# An Acidic Loop and Its Neighbours: A Nanobody on an SH3 Domain

The third of three consecutive aspartates is the first residue to look at on this target, an SH3 domain-containing protein from Paenibacillaceae. Negative charge crowds its loop, while tryptophans and tyrosines lie close by, so a binder here has to satisfy both charge and aromatic surface. The binder is a nanobody, which reaches the target with three loops, CDR1, CDR2 and CDR3.

Target sequence: MSQTYKVMIQHRINYPTPIELTQGQTVILGRVDDDPDGWRNWRYCYTLDHSMEGWVPEQIIQAKDKEGIITENYSAKELDVNEGDTVELLQELNGWGWCMSTNREYGWVPMRNLQLASQ

Starting nanobody: QVQLQESGGGLVQAGGSLRLSCAASGRTRYVVRMGWFRQAPGKEREFVAAINLDIGITNYADSVKGRFTISRDNAKNTVYLQMNSLKPEDTAVYYCAAPRVPLGEEPTVYWGQGTQVTVSS

Predicted complex (target, then binder):
């Protein structure tokens, strides 16, 4: 279910090489966030060849010992947006929105940077 | 918040060496990678090197491979950049950087204040 949002605060990409994972892929599990009020739903993961690493939502990890099976396709790609831009919100997870720009580029944007557009 | 404090910059002759340090403090439990960027006058900031603090894997820009070495001392929350065989082209302000956890915090990258490295002919 998508809805149109207006970007109220710009968002800039931190690193150019986000982790990319496919359903069924095995990852190595790293550190967890142990903050009781914070980000306990994110787990740091590594691809088996260590070519990519990053934070992954725990909701899509089936953990077993020190490894996990990814249950859905996932990209940690963030979307570069400016104040005033319009995006479509495709999925919301853990305070972030998976969005599509008007140029059909995809990526995460913090929900606090977005406001539901007027009809 | 994470604070990054660089040290070890200075003036050195070409062919010489310097070691930069970056100590991290504050809410460091979310900091998995730390690294170095540099910016020469009139140029964009460019990546130099990074290290994963948990598993020790390193990455380097092509321009510094074989000359620079990044390392860590997790007991001190500190990373080091050993710069050998310095060239005048390495002259820049060197910034320590730590990416934030991808959610919930501003700014998107924590930066140190920078330390000047000047390599003379």
């Amino acid at each position: 279910m998508s809805q149109t949002y207006k970007v109220m605060i710009q968002h800039r990409i931190n690193y150019p090489t986000p982790i990319e994972l496919t359903q069924g892929q095995t990852v190595i599990l790293g550190r967890v966030d142990d903050d009781p009020d914070g980000w306990r739903n994110w787990r740091y993961c590594y691809t088996l060849d260590h070519s990519m690493e990053g934070w992954v939502p725990e909701q899509i990890i089936q953990a077993k010992d020190k490894e996990g099976i990814i249950t859905e396709n996932y990209s940690a790609k963030e979307l570069d947006v400016n104040e005033g831009d319009t995006v479509e919100l495709l999925q919301e997870l853990n305070g972030w929105g998976w969005c599509m720009s008007t140029n059909r580029e995809y990526g995460w944007v913090p929900m606090r940077n977005l406001q539901l557009a007027s009809q | 918040q994470v604070q990054l404090q660089e040290s070890g910059g200075g003036l050195v002759q070409a062919g010489g060496s310097l070691r930069l340090s970056c100590a991290a403090s504050g809410r460091t439990r979310y900091v998995v990678r730390m690294g170095w960027f540099r910016q020469a006058p009139g140029k964009e900031r460019e990546f130099v090197a990074a290290i994963n603090l948990d598993i020790g894997i390193t990455n380097y820009a092509d321009s510094v491979k074989g000359r620079f070495t990044i390392s860590r001392d997790n007991a001190k929350n500190t990373v080091y950049l050993q710069m050998n065989s310095l060239k005048p082209e390495d002259t820049a302000v060197y910034y320590c950087a730590a990416p934030r956890v991808p959610l919930g915090e501003e700014p998107t990258v924590y930066w140190g204040q920078g330390t000047q490295v000047t390599v003379s002919s």

Residues are numbered sequentially along each chain as shown. The structures and outcomes below are all computed, read from a model's view of the interface; none is measured.

That aspartate is the target's Asp35. In the starting model, Arg27 and Arg29 of CDR1 form salt bridges with it, and Arg33 pairs with the target's Glu53. In CDR2, Asp54 pairs with the target's Arg31. In CDR3, Val101 and Leu103 lie against target tryptophans. Each trial edits the current lead, which at first is this starting design.

## CDR2 and the target's Arg31

Trial 1 puts alanine in place of Asp54 and serine in place of Thr108. In our computational screen, the pair is predicted to weaken binding, and the lead stays. Asp54 forms a salt bridge with the target's Arg31; Thr108, in CDR3, packs on His11 and bonds to Asn14 through its backbone. The model cannot place the variant with confidence, so there are no new contacts to read. Alanine has no charge to offer Arg31, a likely part of the loss, though two edits share it.

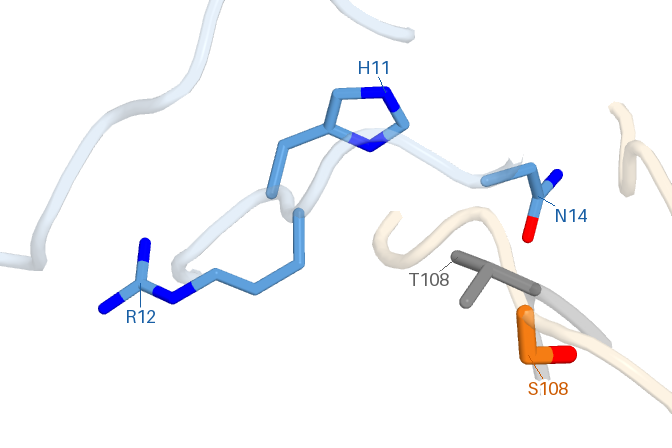
Serine (orange) in place of Thr108 (gray), laid onto the earlier design's pose, with the target's His11, Arg12 and Asn14 in blue. In every panel, a dashed line is a polar contact in that particular model; the description keeps to bonds found in a majority of the models.

Trial 2 keeps serine in place of Thr108 and adds valine in place of Ile57. The pair is predicted to leave binding to the target about unchanged, so the lead stays. Ile57, in CDR2, packs on the target's His50, and the smaller valine finds no steady contact. Ser108 gives up the Thr108 contacts, but its side chain hydrogen-bonds to the backbone of the target's Arg12. That exchange may be roughly even.

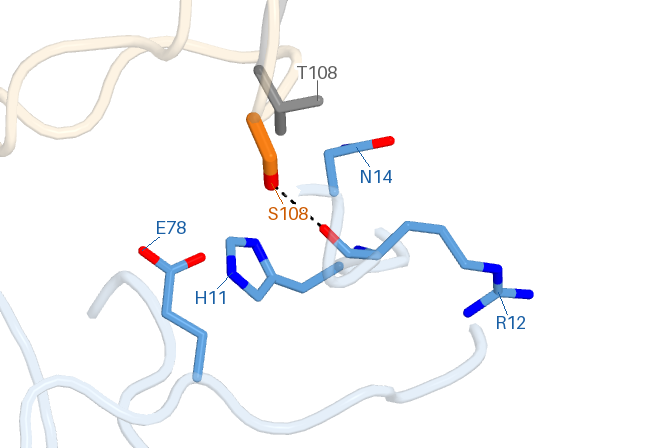
Serine in place of Thr108, with the target's His11, Arg12, Asn14 and Glu78.

Trial 3 puts glycine in place of Asp54 and proline in place of Gly104. The pair may render the binder, relative to the current lead, less potent at binding the target; it is not carried forward. Gly104, in CDR3, makes only slight contact with the target's Trp96 and Arg112. Again the variant has no trustworthy pose. Glycine removes the charge that faces Arg31, which probably hurts, but proline's share cannot be separated.

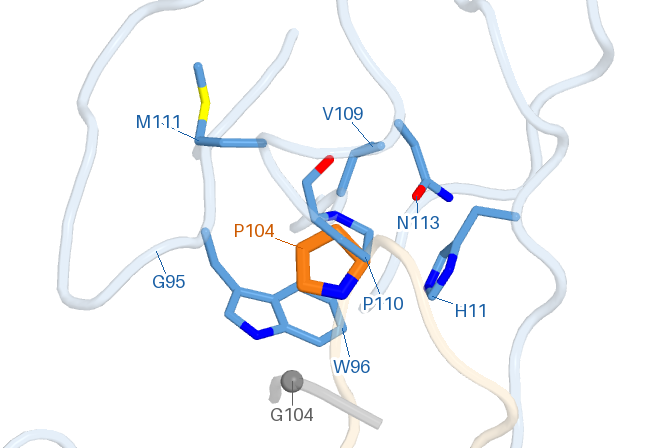
Proline in place of Gly104, laid onto the earlier design's pose, with the target's Trp96, Val109, Pro110 and neighbouring residues.

Trial 4 puts tryptophan in place of Tyr30 and lysine in place of Asp54. On the target, the prediction reads: probable impairment. The lead stays. Tyr30, in CDR1, hydrogen-bonds to the target's Asp33 and Asp35 and packs on Asp33 and Trp39. The model offers no reliable placement for the pair. Lysine would set a positive charge towards the positive Arg31, a likely source of repulsion, but the tryptophan may contribute too.

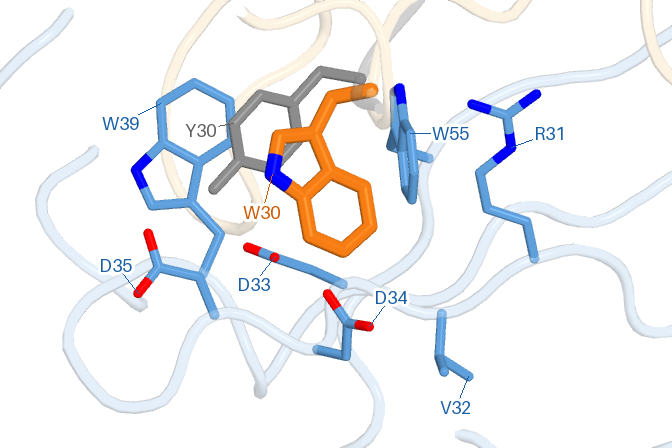
Tryptophan in place of Tyr30, laid onto the earlier design's pose, with the target's Asp33, Asp35, Trp39 and Trp55 among those drawn.

Trial 5 makes a single edit, methionine in place of Asp54. In our computational screen, it is predicted to weaken binding, and the lead stays. Here nothing else changes, so the loss belongs to this position. Methionine is long enough to touch a neighbour but carries no charge, so it cannot replace the salt bridge with Arg31. The pose is again uncertain.

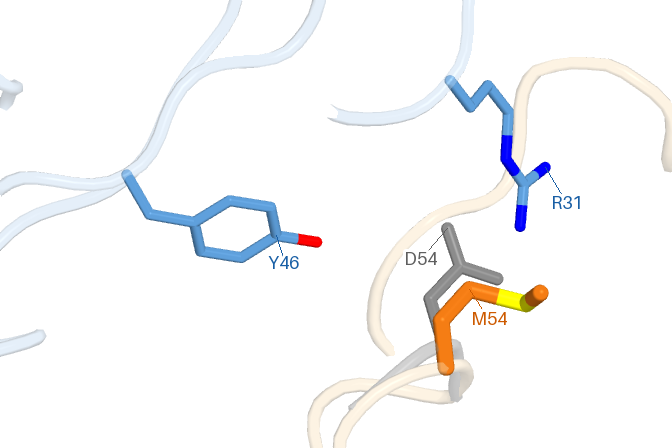
Methionine in place of Asp54, laid onto the earlier design's pose, with the target's Arg31 and Tyr46.

## The proline stretch of CDR3

Trial 6 puts proline in place of Glu106. It is predicted to strengthen binding to the target by a large margin, and it becomes the current lead. Glu106 only grazes the target's Arg112 and Asn113, and Pro106 only grazes Asn14. The whole pose shifts: Tyr30 now packs on Trp55, and Asp54 hydrogen-bonds to and packs on Tyr46. In exchange, Arg33 no longer packs on Glu53, Asn52 loses its hydrogen bond to Glu53, and Pro99 leaves Tyr15. These contacts do not explain so large a gain.

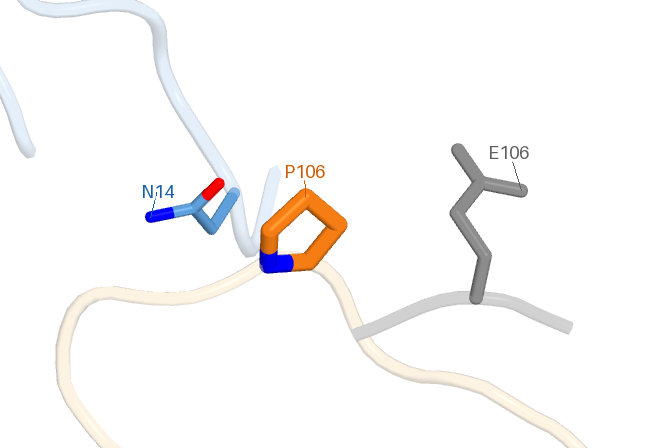
Proline in place of Glu106, with the old binder laid onto the new pose, and the target's Asn14.

## The target's Tyr46 and His50

Trial 7 puts tyrosine in place of both Asn52 and Ile57. The pair may render the binder, relative to the current lead, more potent at binding the target, and it becomes the new lead. Asn52 hydrogen-bonds to and packs on Tyr46; Tyr52 keeps only the packing. Tyr57 packs on His50, as Ile57 does. Asp54 turns from Tyr46 to Arg31, packing on it and bonding to its backbone, and Ile55 gains packing on Ile28. Larger aromatic side chains plausibly suit Tyr46 and His50, but the two edits share the credit.

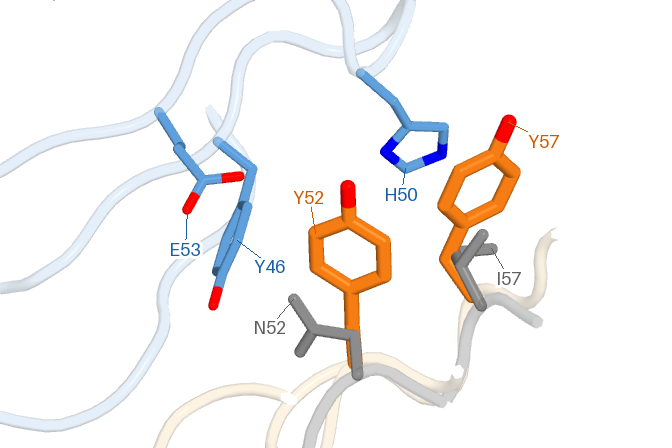
Tyrosine in place of Asn52 and of Ile57, with the target's Tyr46, His50 and Glu53.

Trial 8 puts tyrosine in place of Ile55 and phenylalanine in place of Pro107. On the target, the prediction reads: probable wash. The lead stays. Ile55 packs on the target's Ile28 and Tyr46; Tyr55 keeps both, and also packs on and hydrogen-bonds to His50. Phe107 packs on Tyr15, just as Pro107 does, while neighbouring Pro106 leaves Asn14. The added contacts bring no predicted gain, perhaps because Ile55 already suits this greasy patch.

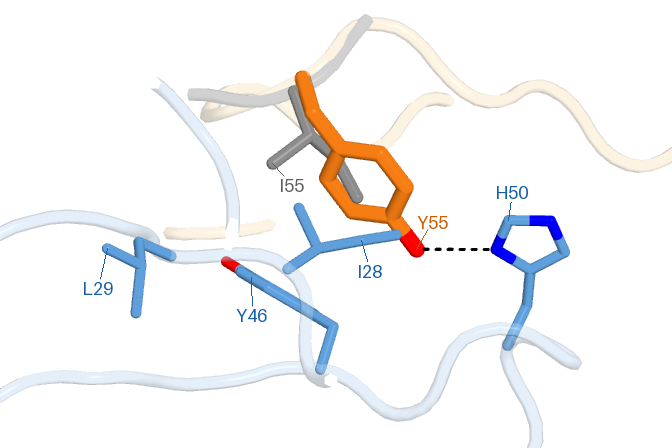
Tyrosine in place of Ile55, with the target's Ile28, Leu29, Tyr46 and His50.

Trial 9 puts histidine in place of Thr28 and tryptophan in place of Ile55. In our computational screen, the pair is predicted to leave binding about unchanged, and the lead stays. Trp55 keeps Ile28 and Tyr46 and adds His50. In CDR1, Thr28 bonds to the target's Arg31 through its backbone, whereas His28 makes only passing contact. The extra packing may offset that lost bond.

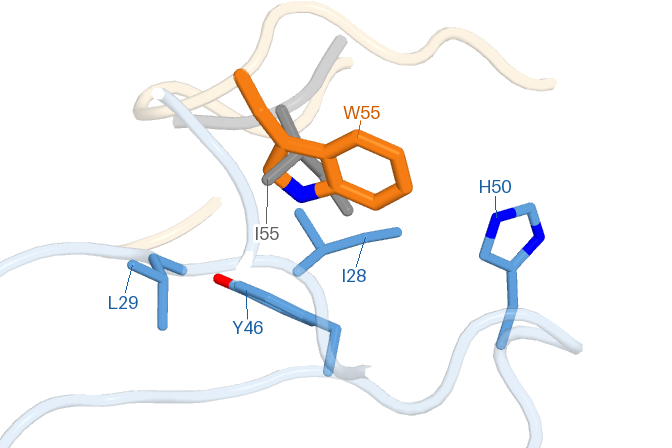
Tryptophan in place of Ile55, with the target's Ile28, Leu29, Tyr46 and His50.

Trial 10 puts lysine in place of Tyr52 and leucine in place of Gly104. The pair is predicted to weaken binding to the target, so the lead stays. Lys52 still packs on Tyr46 and hydrogen-bonds to His50, and Leu104 packs on Trp39, Trp96 and Pro110. Yet two backbone hydrogen bonds vanish, from Gly104 to Asn14 and from Leu103 to Trp39. Losing them may outweigh the new packing, though neither edit can be blamed alone.

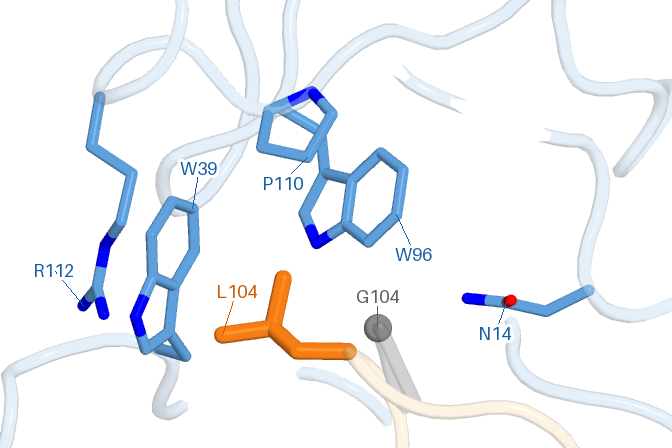
Leucine in place of Gly104, with the target's Asn14, Trp39, Trp96, Pro110 and Arg112.

## CDR3 between Tyr15 and the tryptophans

Trial 11 puts alanine in place of Pro102. This edit may render the binder, relative to the current lead, about equally potent at binding the target, and the lead stays. Residue 102 bonds to the target's Tyr15 through its backbone, before and after, so its side chain probably matters little. Nearby, Glu105 gains a backbone bond to Tyr15 as Val101 loses one, and packing on Asn14 passes from Pro106 to Pro107.

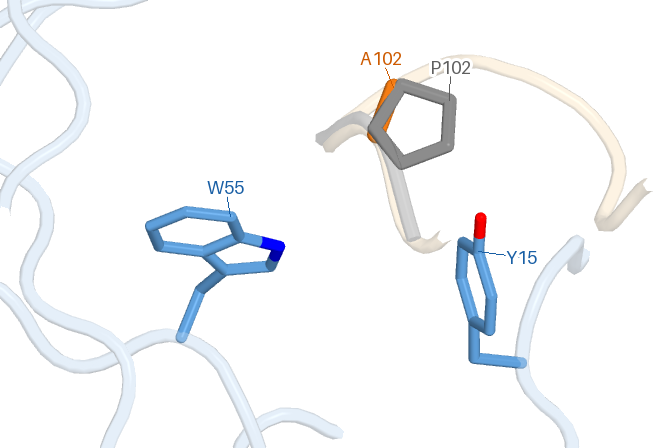
Alanine in place of Pro102, with the target's Tyr15 and Trp55.

Trial 12 puts asparagine in place of Tyr30 and serine in place of Leu103. On the target, the prediction reads: probable impairment, and a large one. The lead stays. Tyr30 bonds to Asp33 and Asp35 and packs on Asp33 and Trp55. Leu103 packs on Trp39, Trp42, Trp55 and Trp96. The variant's pose is not dependable, but both replacements are smaller, and serine is a poor polar match for four tryptophans. The edits share the loss.

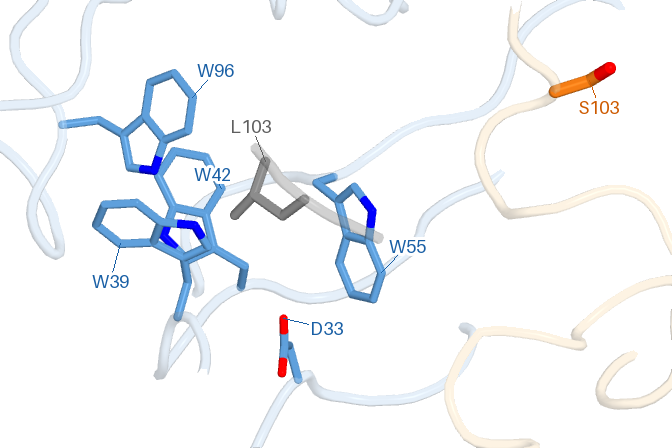
Serine in place of Leu103, laid onto the earlier design's pose, with the target's Asp33, Trp39, Trp42, Trp55 and Trp96.

Trial 13 puts glutamate in place of Val101 and alanine in place of Pro102. In our computational screen, the pair is predicted to weaken binding, and the lead stays. Val101 packs on Tyr15 and Tyr44 and bonds to Tyr15 and Trp55 through its backbone. Glu101 keeps Tyr44 and the Trp55 bond but loses Tyr15, and sits near the target's Glu53. Alanine alone is neutral in trial 11, so the glutamate is the likely culprit, probably through like-charge repulsion.

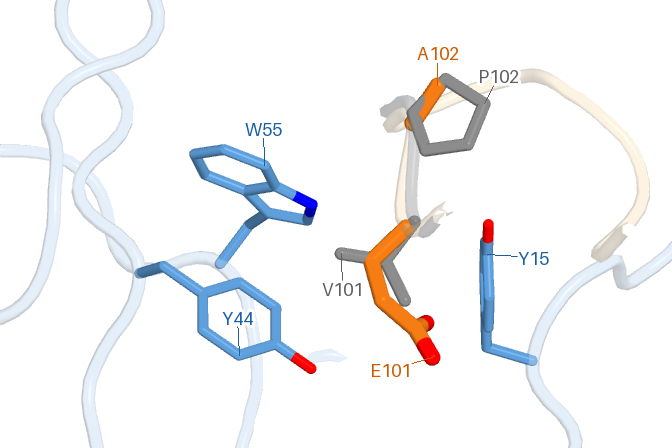
Glutamate in place of Val101 and alanine in place of Pro102, with the target's Tyr15, Tyr44 and Trp55.

Trial 14 repeats glutamate in place of Val101, now with glycine in place of Pro102. The pair is predicted to weaken binding to the target, and the lead stays. Gly102 keeps the backbone bond to Tyr15, while Glu101 shows the same losses and the same closeness to Glu53. Like charges again offer the simplest explanation.

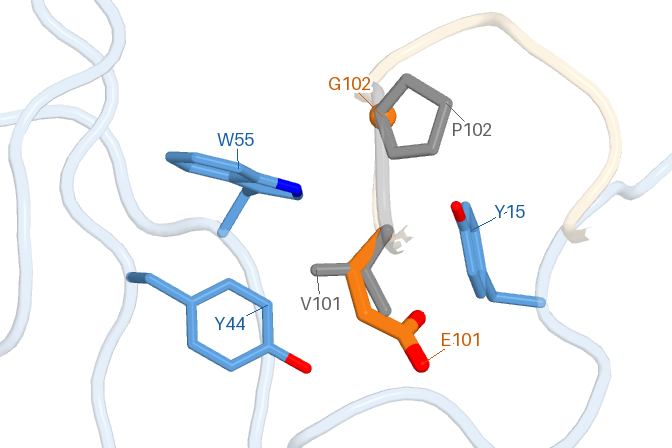
Glutamate in place of Val101 and glycine in place of Pro102, with the target's Tyr15, Tyr44 and Trp55.

Trial 15 puts arginine in place of Tyr57 and isoleucine in place of Pro102. The pair may render the binder, relative to the current lead, far less potent at binding the target, so the lead stays. Arg57 still packs on His50 and adds a hydrogen bond to it; Ile102 keeps its backbone bond to Tyr15. Val101 loses both its contacts with Tyr15. The contacts do not account for so large a loss, nor show which edit causes it.

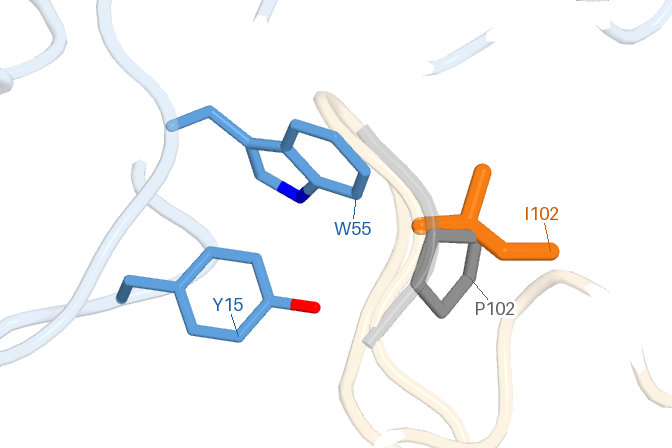
Isoleucine in place of Pro102, with the target's Tyr15 and Trp55.

## CDR1 and the acidic loop

Trial 16 puts serine in place of Arg29 and aspartate in place of Arg100. On the target, the prediction reads: probable improvement. The pair is carried forward. Ser29 keeps the backbone bond to the target's Arg31 and the packing on Asp35, and adds a hydrogen bond to Asp35. Residue 100, in CDR3, has no steady contact either way. Arg27 gains a salt bridge with Asp35, and Tyr30 packs there too, while Val101 leaves Tyr15 and Gly104 loses its backbone bond to Asn14. A small polar residue may be enough beside Asp35 when Arg27 supplies the charge, but the share due to Asp100 is unknown.

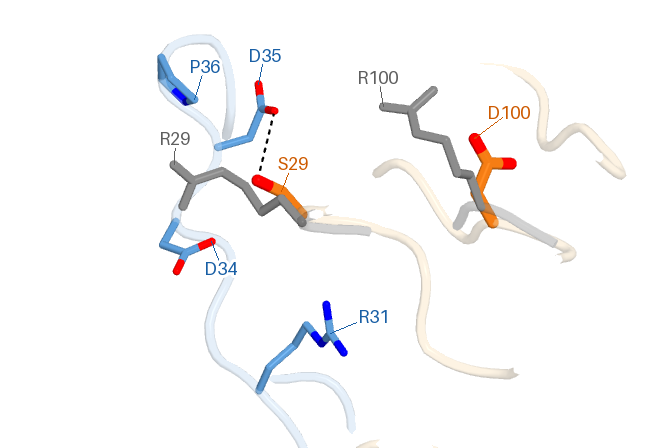
Serine in place of Arg29 and aspartate in place of Arg100, with the target's Arg31, Asp34, Asp35 and Pro36.

The last lead is the overall best, predicted to bind far better than the starting design. It carries Ser29, Tyr52, Tyr57, Asp100 and Pro106.

Final nanobody: QVQLQESGGGLVQAGGSLRLSCAASGRTSYVVRMGWFRQAPGKEREFVAAIYLDIGYTNYADSVKGRFTISRDNAKNTVYLQMNSLKPEDTAVYYCAAPDVPLGEPPTVYWGQGTQVTVSS

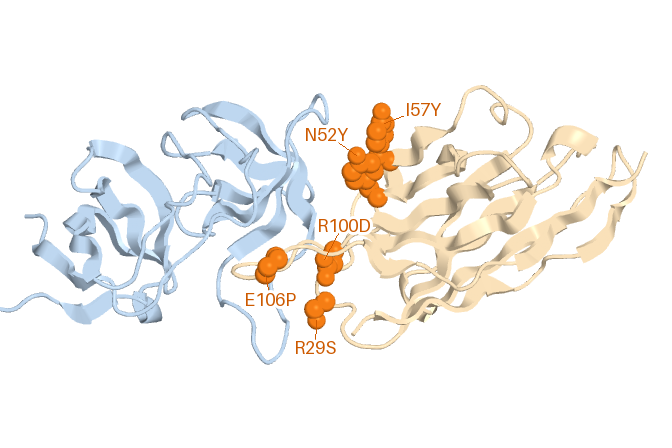
The whole final complex, target in pale blue and binder in pale orange, with the side chains that differ from the start as orange spheres.

## What this target wants from a binder

The predictions favor an acid at binder position 54, facing the target's Arg31: methionine fails there alone, and alanine, glycine and lysine all appear in weakened pairs. Around the acidic loop, they favor Arg27 for charge, with Tyr30 beside it and a small polar residue at 29. Tyr30 is best left alone, although both of its replacements are tested alongside other edits.

Against Tyr46 and His50, tyrosines at 52 and 57 look favorable as a pair. Position 55 needs a greasy or aromatic side chain, and enlarging it brings no predicted gain. In CDR3, Leu103 probably serves the tryptophans best as a greasy residue, and position 101 should avoid negative charge near Glu53. Position 102 tolerates alanine, since its contact comes from the backbone. Proline at 106 is strongly favored, for reasons the contacts leave open. The wider lesson is that extra contacts alone do not promise better predicted binding: charge and side-chain character have to match the surface they meet.